# Mutating an antibody against a 4-fold beta flower protein

The target is a 4-fold beta flower domain-containing protein from Sphingomonadales: MYVYSTGGEPVGYVFETTIYDLDGTPLGRIVGCRVHRFDGTYVGEWFRDMVVRRPQARPRLIPAAEPPPPRPPVSASYNLRAVVDYGYPDCFGLLREGAYGQAAE

The starting antibody Fv, with heavy and light chains each numbered sequentially: VH: QVQLQQSGAELVRPGTSVKMSCKAAGYTFKPILFGWIKQRPGHGLEWIGDILLVIGLVNYNEKFKVKATLTADTSSVTAYMQLSSLTSEDSAIYYCTRRRQFSEAYWGQGTLVTVSA VL: DIVMTQSPSSLAMSVGQKVTLSCKSSQSLYDDTYNDLVLAWYQQKPGQSPKMLVYFVSNRFSGVPDRFIGSGSGTDFTLTISSVQAEDLADYFCQQGAGDPVTFGAGTKLELK

Predicted structure:
């Protein structure tokens, strides 16, 4: 199952509860309605196959977990979907960037 | 193990700003969720907002969204709160907290803010 | 906002008596990230900052004496002090962390006779 940007482009995929980059690198996990890095850092909400920030949602902290092994790369060149603008900021990039220096501003 | 050290009391005039700090002991690579809580006599405890260290994600109580600005410094493990456009209604004790997974597990000693003409 | 209603507002007790404090929420405190109810109890002694007693309804925080017992289900929660001690003179607050914003009860003041 693909993870989509708010622009309708595939940016990753889900296997079990783990979010992977398209190259097969494990990035984080879905816990309930929330998405976390493996160190437990809250990133955003799992909503309509996207990782977004929603109003009313509050961060949670969870214990760190060991990432699963990498998986084979997947192609996403032709798997666009229709864009619906919910007004929620896209947070998928926070899974790729790890410790985000802008976070301390 | 976990100690929160807040900056000292502030006596300030209406219309000005004040910035207070809350420092957690030690270094850590682990994420830290700092909370801020206002206490006035007769008004109970009010949650202002929280900031997730490392990524700087801030959630505000809508009631305080214009009044308060939350920031943090990962390298010093310090959270900051700035209150703007001060009025007598802002005179209170302000607590910082460090959340475990679940709730406000650790509380700082509080910063007394007194707004006086 | 989730309203947290505490009762009684104040209570006078003798050392050794059993005390039960009530906290009711206006809606469910379930959180699917934790698969639990996000309800905590705090003690605030005069001149001090609050201290956590109980989290997730019934789990005592580290260093909290066994006489502090949290319980509850649905939207009805209690904090029981099985045998009140002199040092238990304080205000007691419940708090929900499930909704936005986070909210606290108005508190129960425990006084000794």
């Amino acid at each position: 199952m693909y993870v989509y940007s708010t622009g309708g482009e595939p940016v990753g995929y889900v296997f079990e509860t783990t979010i992977y980059d398209l190259d097969g690198t494990p990035l984080g996990r879905i816990v309930g309605c929330r998405v976390h890095r493996f160190d437990g850092t809250y990133v955003g909400e799992w909503f309509r196959d996207m990782v977004v920030r929603r109003p009313q949602a509050r961060p949670r902290l969870i214990p760190a977990a060991e990432p699963p092994p990498p998986r084979p790369p997947v192609s996403a060149s032709y798997n666009l979907r229709a864009v619906v603008d919910y007004g929620y900021p896209d947070c998928f990039g926070l899974l790729r960037e790890g410790a985000y220096g802008q976070a301390a501003e | 193990q976990v100690q929160l050290q807040q900056s000292g009391a502030e006596l300030v005039r209406p219309g000005t700003s004040v910035k207070m700090s809350c420092k957690a002991a030690g270094y850590t690579f682990k994420p830290i969720l700092f909370g801020w809580i206002k206490q006035r006599p007769g008004h109970g405890l009010e949650w202002i907002g929280d900031i997730l260290l490392v990524i700087g994600l801030v959630n505000y109580n809508e009631k305080f969204k214009v009044k308060a600005t939350l920031t943090a410094d990962t390298s010093s493990v310090t959270a900051y709160m700035q209150l703007s456009s001060l009025t007598s209604e802002d005179s209170a004790i302000y607590y910082c907290t460090r959340r475990r997974q679940f709730s406000e597990a650790y509380w700082g000693q509080g910063t007394l803010v007194t707004v006086s003409a | 906002d989730i309203v947290m209603t505490q009762s009684p507002s104040s209570l006078a007790m003798s050392v050794g008596q059993k005390v039960t404090l009530s906290c009711k929420s206006s809606q469910s405190l379930y959180d699917d990230t934790y698969n639990d109810l996000v309800l905590a109890w705090y003690q605030q002694k005069p001149g001090q900052s609050p201290k956590m007693l109980v989290y997730f309804v019934s789990n005592r925080f580290s260093g909290v004496p066994d006489r502090f017992i949290g319980s509850g289900s649905g939207t009805d929660f209690t904090l029981t002090i099985s045998s009140v001690q002199a040092e238990d003179l304080a205000d007691y607050f419940c708090q929900q962390g499930a909704g936005d914003p986070v909210t606290f009860g108005a508190g129960t003041k425990l006084e000794l006779k």

Every structure and binding change below is a computed prediction, not a measurement.

## Heavy Gln101Met + light Thr33Ile

Problem: Heavy Gln101 rests against target Pro63. Light Thr33 hydrogen-bonds to target Arg34 and the Val31 backbone, and touches Arg60. What happens when both become hydrophobic?

Solution: The variant comes out behind in the prediction, with no reliable binding pose. Isoleucine lacks threonine's hydroxyl, which may cost hydrogen bonds, but either mutation could be responsible.

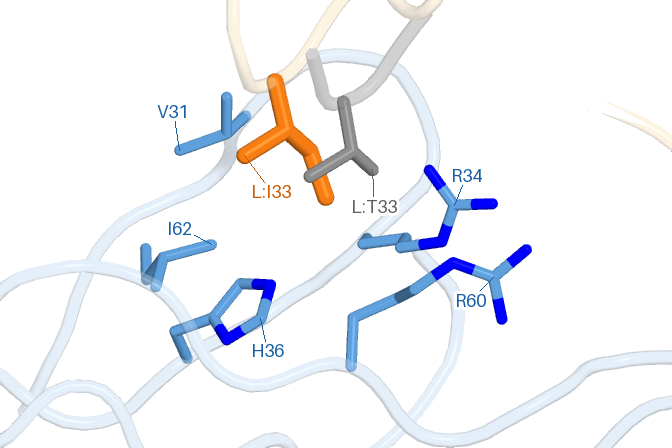
Light Thr33Ile near target Val31, Arg34 and Arg60, with the old side chain gray, the new one orange and target residues blue. Here and below, any dashes link polar atoms that lie close in one sampled model; a bond that most other predictions lack is treated as absent in the text.

## Heavy Leu57Gly + light Thr33Ile

Problem: Heavy Leu57 lies against target Tyr42 and Arg53. How does removing its side chain combine with the same swap at light Thr33, the partner of target Val31 and Arg34?

Solution: This pair also falls behind, and its placement is uncertain. Thr33Ile is a shared suspect, though glycine also gives up leucine's packing.

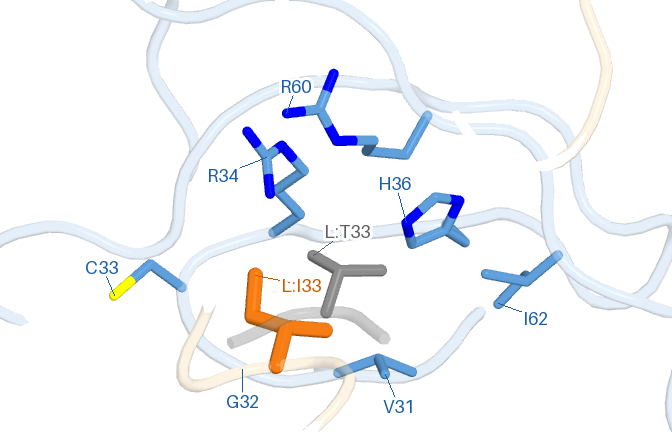
Light Thr33Ile, laid onto the earlier design's pose, near target Val31, Arg34 and Arg60.

## Heavy Arg99Lys

Problem: Heavy Arg99 sits near target Arg58 and Arg60, which are also positive. Does lysine make a difference?

Solution: The prediction stays about level, and the starting design is kept. Lysine grazes target Leu61, while heavy Asn59 picks up contact with target Arg58. Keeping the positive charge probably leaves the electrostatics similar.

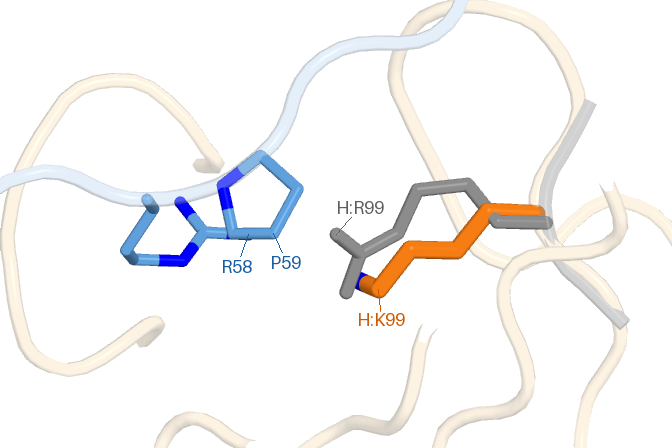
Heavy Arg99Lys near target Arg58 and Pro59.

## Heavy Leu52Ala

Problem: Heavy Leu52 only brushes target Thr41, Tyr42 and Leu61. What does trimming it to alanine do?

Solution: It puts the variant behind, without a dependable pose. Such light contacts hardly explain the loss; leucine may fill space or support its own loop, CDR-H2.

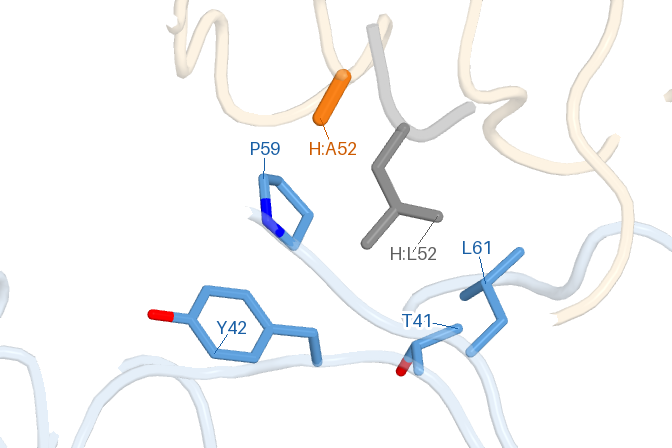
Heavy Leu52Ala near target Thr41, Tyr42, Pro59 and Leu61.

## Heavy Leu52Phe + light Val102Ile

Problem: Heavy Leu52 skims that same patch, and light Val102 leans on target Arg58. How do larger side chains fare at both?

Solution: They come out behind, and the model cannot place the antibody with confidence. Crowding is plausible, but it cannot be assigned to either site.

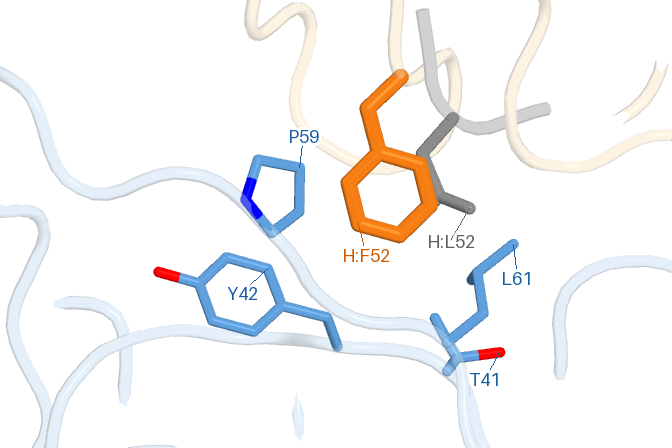
Heavy Leu52Phe near target Thr41, Tyr42, Pro59 and Leu61.

## Light Tyr34Trp

Problem: Light Tyr34 packs against target Arg60 and hydrogen-bonds to the Leu61 backbone. What does tryptophan do here?

Solution: Predicted binding drops, and no clear pose emerges. Tryptophan is bulkier and holds its hydrogen-bond donor elsewhere, so it probably cannot reproduce tyrosine's fit.

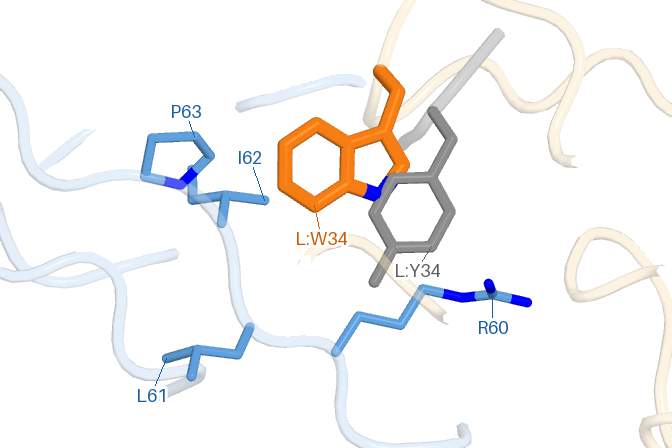
Light Tyr34Trp beside target Arg60, Leu61, Ile62 and Pro63.

## Light Asp31Gly

Problem: Light Asp31 forms salt bridges with target Arg34 and Arg60. How does glycine compare?

Solution: Glycine lands behind in the prediction, with the docking unresolved. It removes the carboxylate linking those arginines and may also loosen CDR-L1.

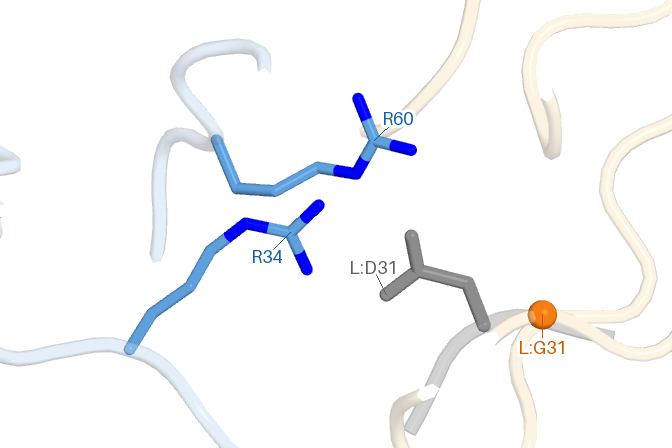
Light Asp31Gly, laid onto the earlier design's pose, near target Arg34 and Arg60.

## Heavy Gln101Glu + light Pro101Val

Problem: Heavy Gln101 touches target Pro63, while light Pro101 has no consistent target contact. What follows from adding a negative charge and replacing the proline?

Solution: The variant comes out far ahead in the prediction and becomes the best design so far. Heavy Glu101 still touches target Pro63, and light Val101 just reaches target Arg58. Heavy Leu52 now meets target Pro59, and heavy Asn59 contacts target Arg58 and hydrogen-bonds to the Ala57 backbone. Light Asp100 loses its packing against target Arg58.

Glutamate may suit this arginine-rich surface, or replacing proline may let CDR-L3 settle differently. This variant alone cannot separate the two.

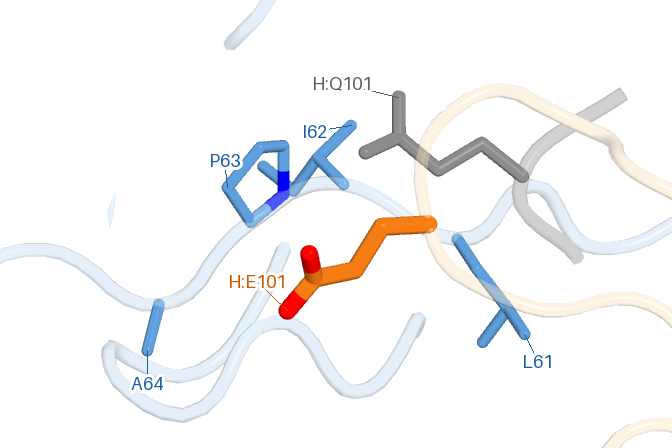
Heavy Gln101Glu near target Leu61, Ile62, Pro63 and Ala64.

## Heavy Asp50Trp

Problem: In the best design so far, heavy Asp50 makes a salt bridge with target Arg58. How does an aromatic ring compare?

Solution: Tryptophan falls far behind and yields no trustworthy pose. Rings can stack against arginine, but here the lost charge, perhaps with added crowding, seems to dominate.

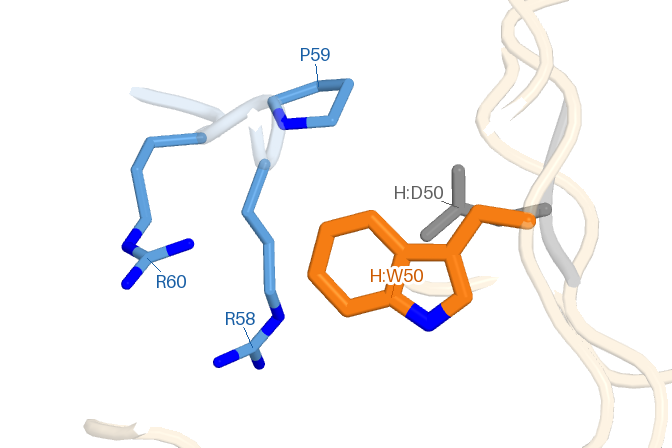
Heavy Asp50Trp near target Arg58, Pro59 and Arg60.

## Heavy Asp50Ile

Problem: What if isoleucine, a smaller hydrophobic residue, takes heavy Asp50's place opposite target Arg58?

Solution: It too ends up far behind. Isoleucine packs against target Pro59, but the salt bridge is gone. Heavy Leu52 loses target Pro59, light Asp31 loses its bridge to target Arg34, and light Thr33 loses its bond to the target's Val31 backbone. Both replacements remove the carboxylate, suggesting that this charge pair anchors the wider interface.

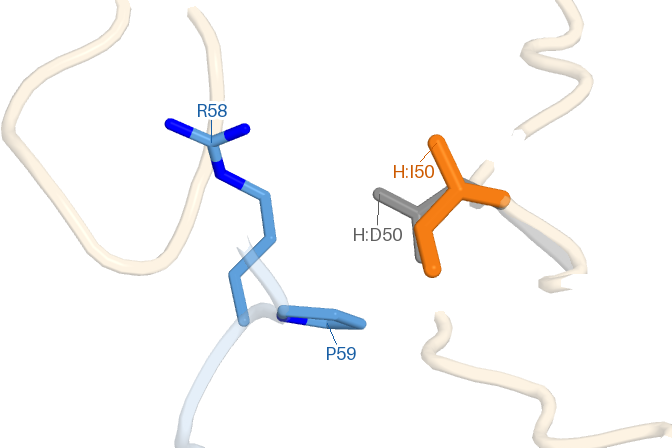
Heavy Asp50Ile near target Arg58 and Pro59.

## Light Asp32His + light Asp100Pro

Problem: Light Asp32 touches target Gly32 and Cys33, hydrogen-bonds to the Cys33 backbone and pairs with Arg34. Light Asp100 pairs with target Arg54 and touches Gln56. What does replacing both acids do?

Solution: The prediction puts this variant far behind. Histidine merely skims target Gly32, and proline keeps only target Gln56. Heavy Leu52 and Asn59 also lose contacts along target Ala57 to Pro59. The missing salt bridges are a likely cause, though each mutation's share is unknown.

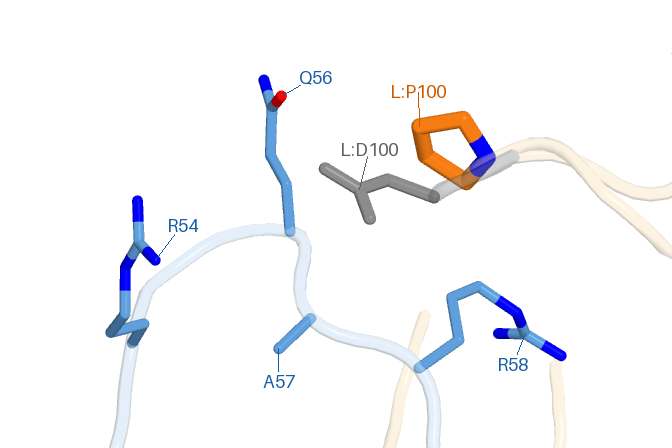
Light Asp100Pro near target Arg54, Gln56, Ala57 and Arg58.

## Heavy Glu101Gln

Problem: Heavy Glu101 rests on target Pro63. What happens if it returns to glutamine while light Val101 stays?

Solution: The two designs come out about even, so glutamate is retained. Glutamine only brushes target Leu61, and light Thr33 adds packing against target Val31. The charge here appears to matter little, which points to light Pro101Val as the main source of the earlier gain. Since valine scarcely touches the target, it probably acts through loop shape.

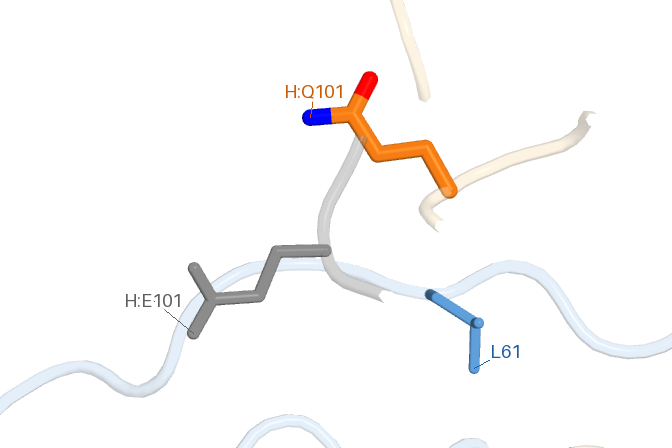
Heavy Glu101Gln, with the old binder laid onto the new pose, near target Leu61.

## Heavy Arg99Glu

Problem: Heavy Arg99 now touches target Leu61 and remains near the positive target Arg58. What does reversing its charge do?

Solution: Glutamate comes out ahead in the prediction and is carried into the best design so far. It keeps the Leu61 contact. Heavy Ile55 also gains packing against target Thr41 and Val43, plus a backbone-to-backbone hydrogen bond with target Tyr100. Glutamate forms no salt bridge, so relief of repulsion is the likely explanation, consistent with lysine having changed little.

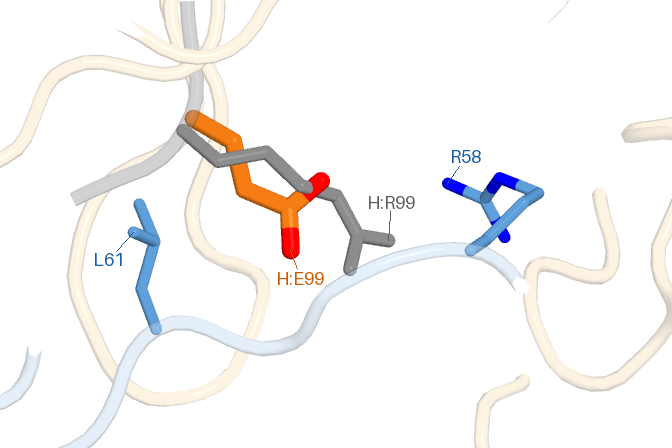
Heavy Arg99Glu near target Arg58 and Leu61.

## Heavy Ile55Leu + light Asp32Met

Problem: Heavy Ile55 nestles against target Thr41, Val43, Ala99 and Tyr100, bonding to the Tyr100 backbone. Light Asp32 engages target Gly32, Cys33 and Arg34. How do leucine and methionine compare?

Solution: Together they come out behind. Leucine keeps target Thr41 and Val43 but loses Ala99 and Tyr100. Methionine retains only target Gly32, giving up the salt bridge and hydrogen bond. Heavy Leu52 and Leu57 lose packing too. Altered branching, lost charge or both could account for the drop.

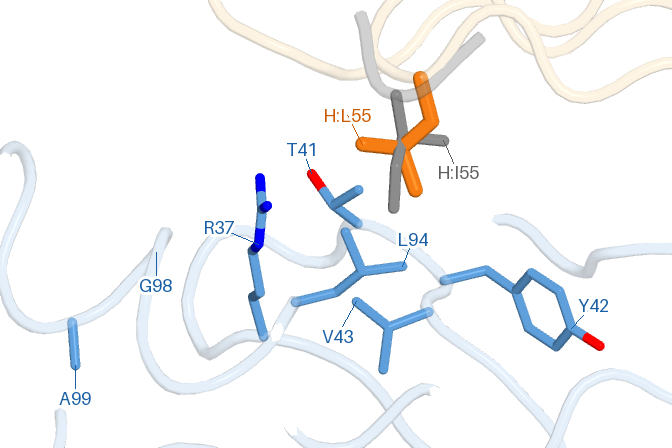
Heavy Ile55Leu near target Thr41, Tyr42, Val43 and Ala99.

## Heavy Ala105Lys

Problem: Heavy Ala105, in CDR-H3, makes no lasting contact with the target. What does a long, positive side chain do there?

Solution: The prediction is essentially unchanged, and alanine stays. Heavy Glu101 gains contact with target Leu61, but lysine makes no regular contact itself, so its charge is probably too remote to matter.

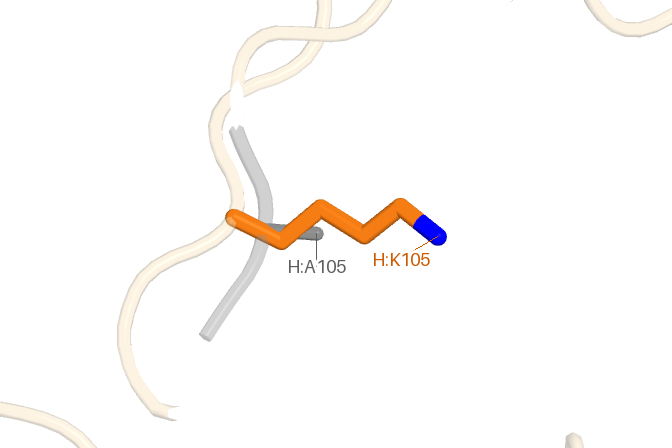
Heavy Ala105Lys, with no target residue close enough to be drawn.

## The resulting design

The best design overall carries heavy Arg99Glu + heavy Gln101Glu + light Pro101Val. It comes out far ahead of the start in the prediction, with a confidently modelled interface.

Its sequence: VH: QVQLQQSGAELVRPGTSVKMSCKAAGYTFKPILFGWIKQRPGHGLEWIGDILLVIGLVNYNEKFKVKATLTADTSSVTAYMQLSSLTSEDSAIYYCTREREFSEAYWGQGTLVTVSA VL: DIVMTQSPSSLAMSVGQKVTLSCKSSQSLYDDTYNDLVLAWYQQKPGQSPKMLVYFVSNRFSGVPDRFIGSGSGTDFTLTISSVQAEDLADYFCQQGAGDVVTFGAGTKLELK

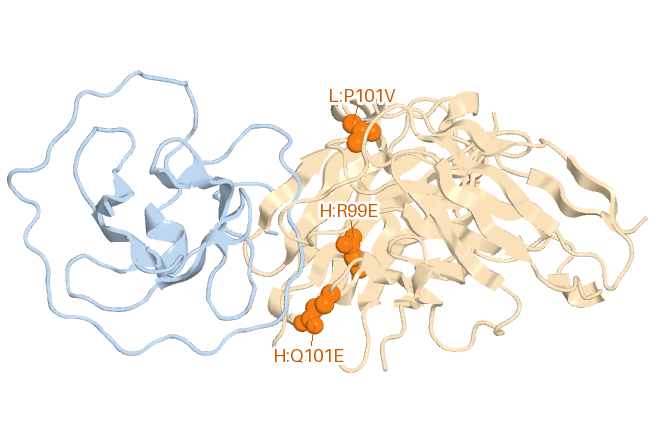
The final complex, with the target pale blue, the binder pale orange and side chains that differ from the start as orange spheres.

## What this target wants

The predictions favor acids facing the target's arginines. Heavy Asp50 pairs with target Arg58, light Asp31 with Arg34 and Arg60, light Asp32 with Arg34, and light Asp100 with Arg54. Single mutations support the first two positions; the others were changed only in pairs. Near target Arg58, heavy position 99 does better with glutamate than with arginine.

They also favor precisely placed hydrogen bonds. Light Thr33 and Tyr34 bond to the target's backbone, and the backbone of light Gly97 to Gly99 holds target Arg58 and Arg60. Valine is preferred to proline at neighboring light position 101, probably for loop shape.

Medium-sized hydrophobic side chains at heavy Leu52, Ile55 and Leu57 cover target Thr41 to Val43, Pro59 and Tyr100. Heavy positions 101 and 105 tolerate some change.

The predictions argue against trading salt bridges for hydrophobic bulk, shrinking heavy Leu52, enlarging light Tyr34 or placing positive charge beside target Arg58.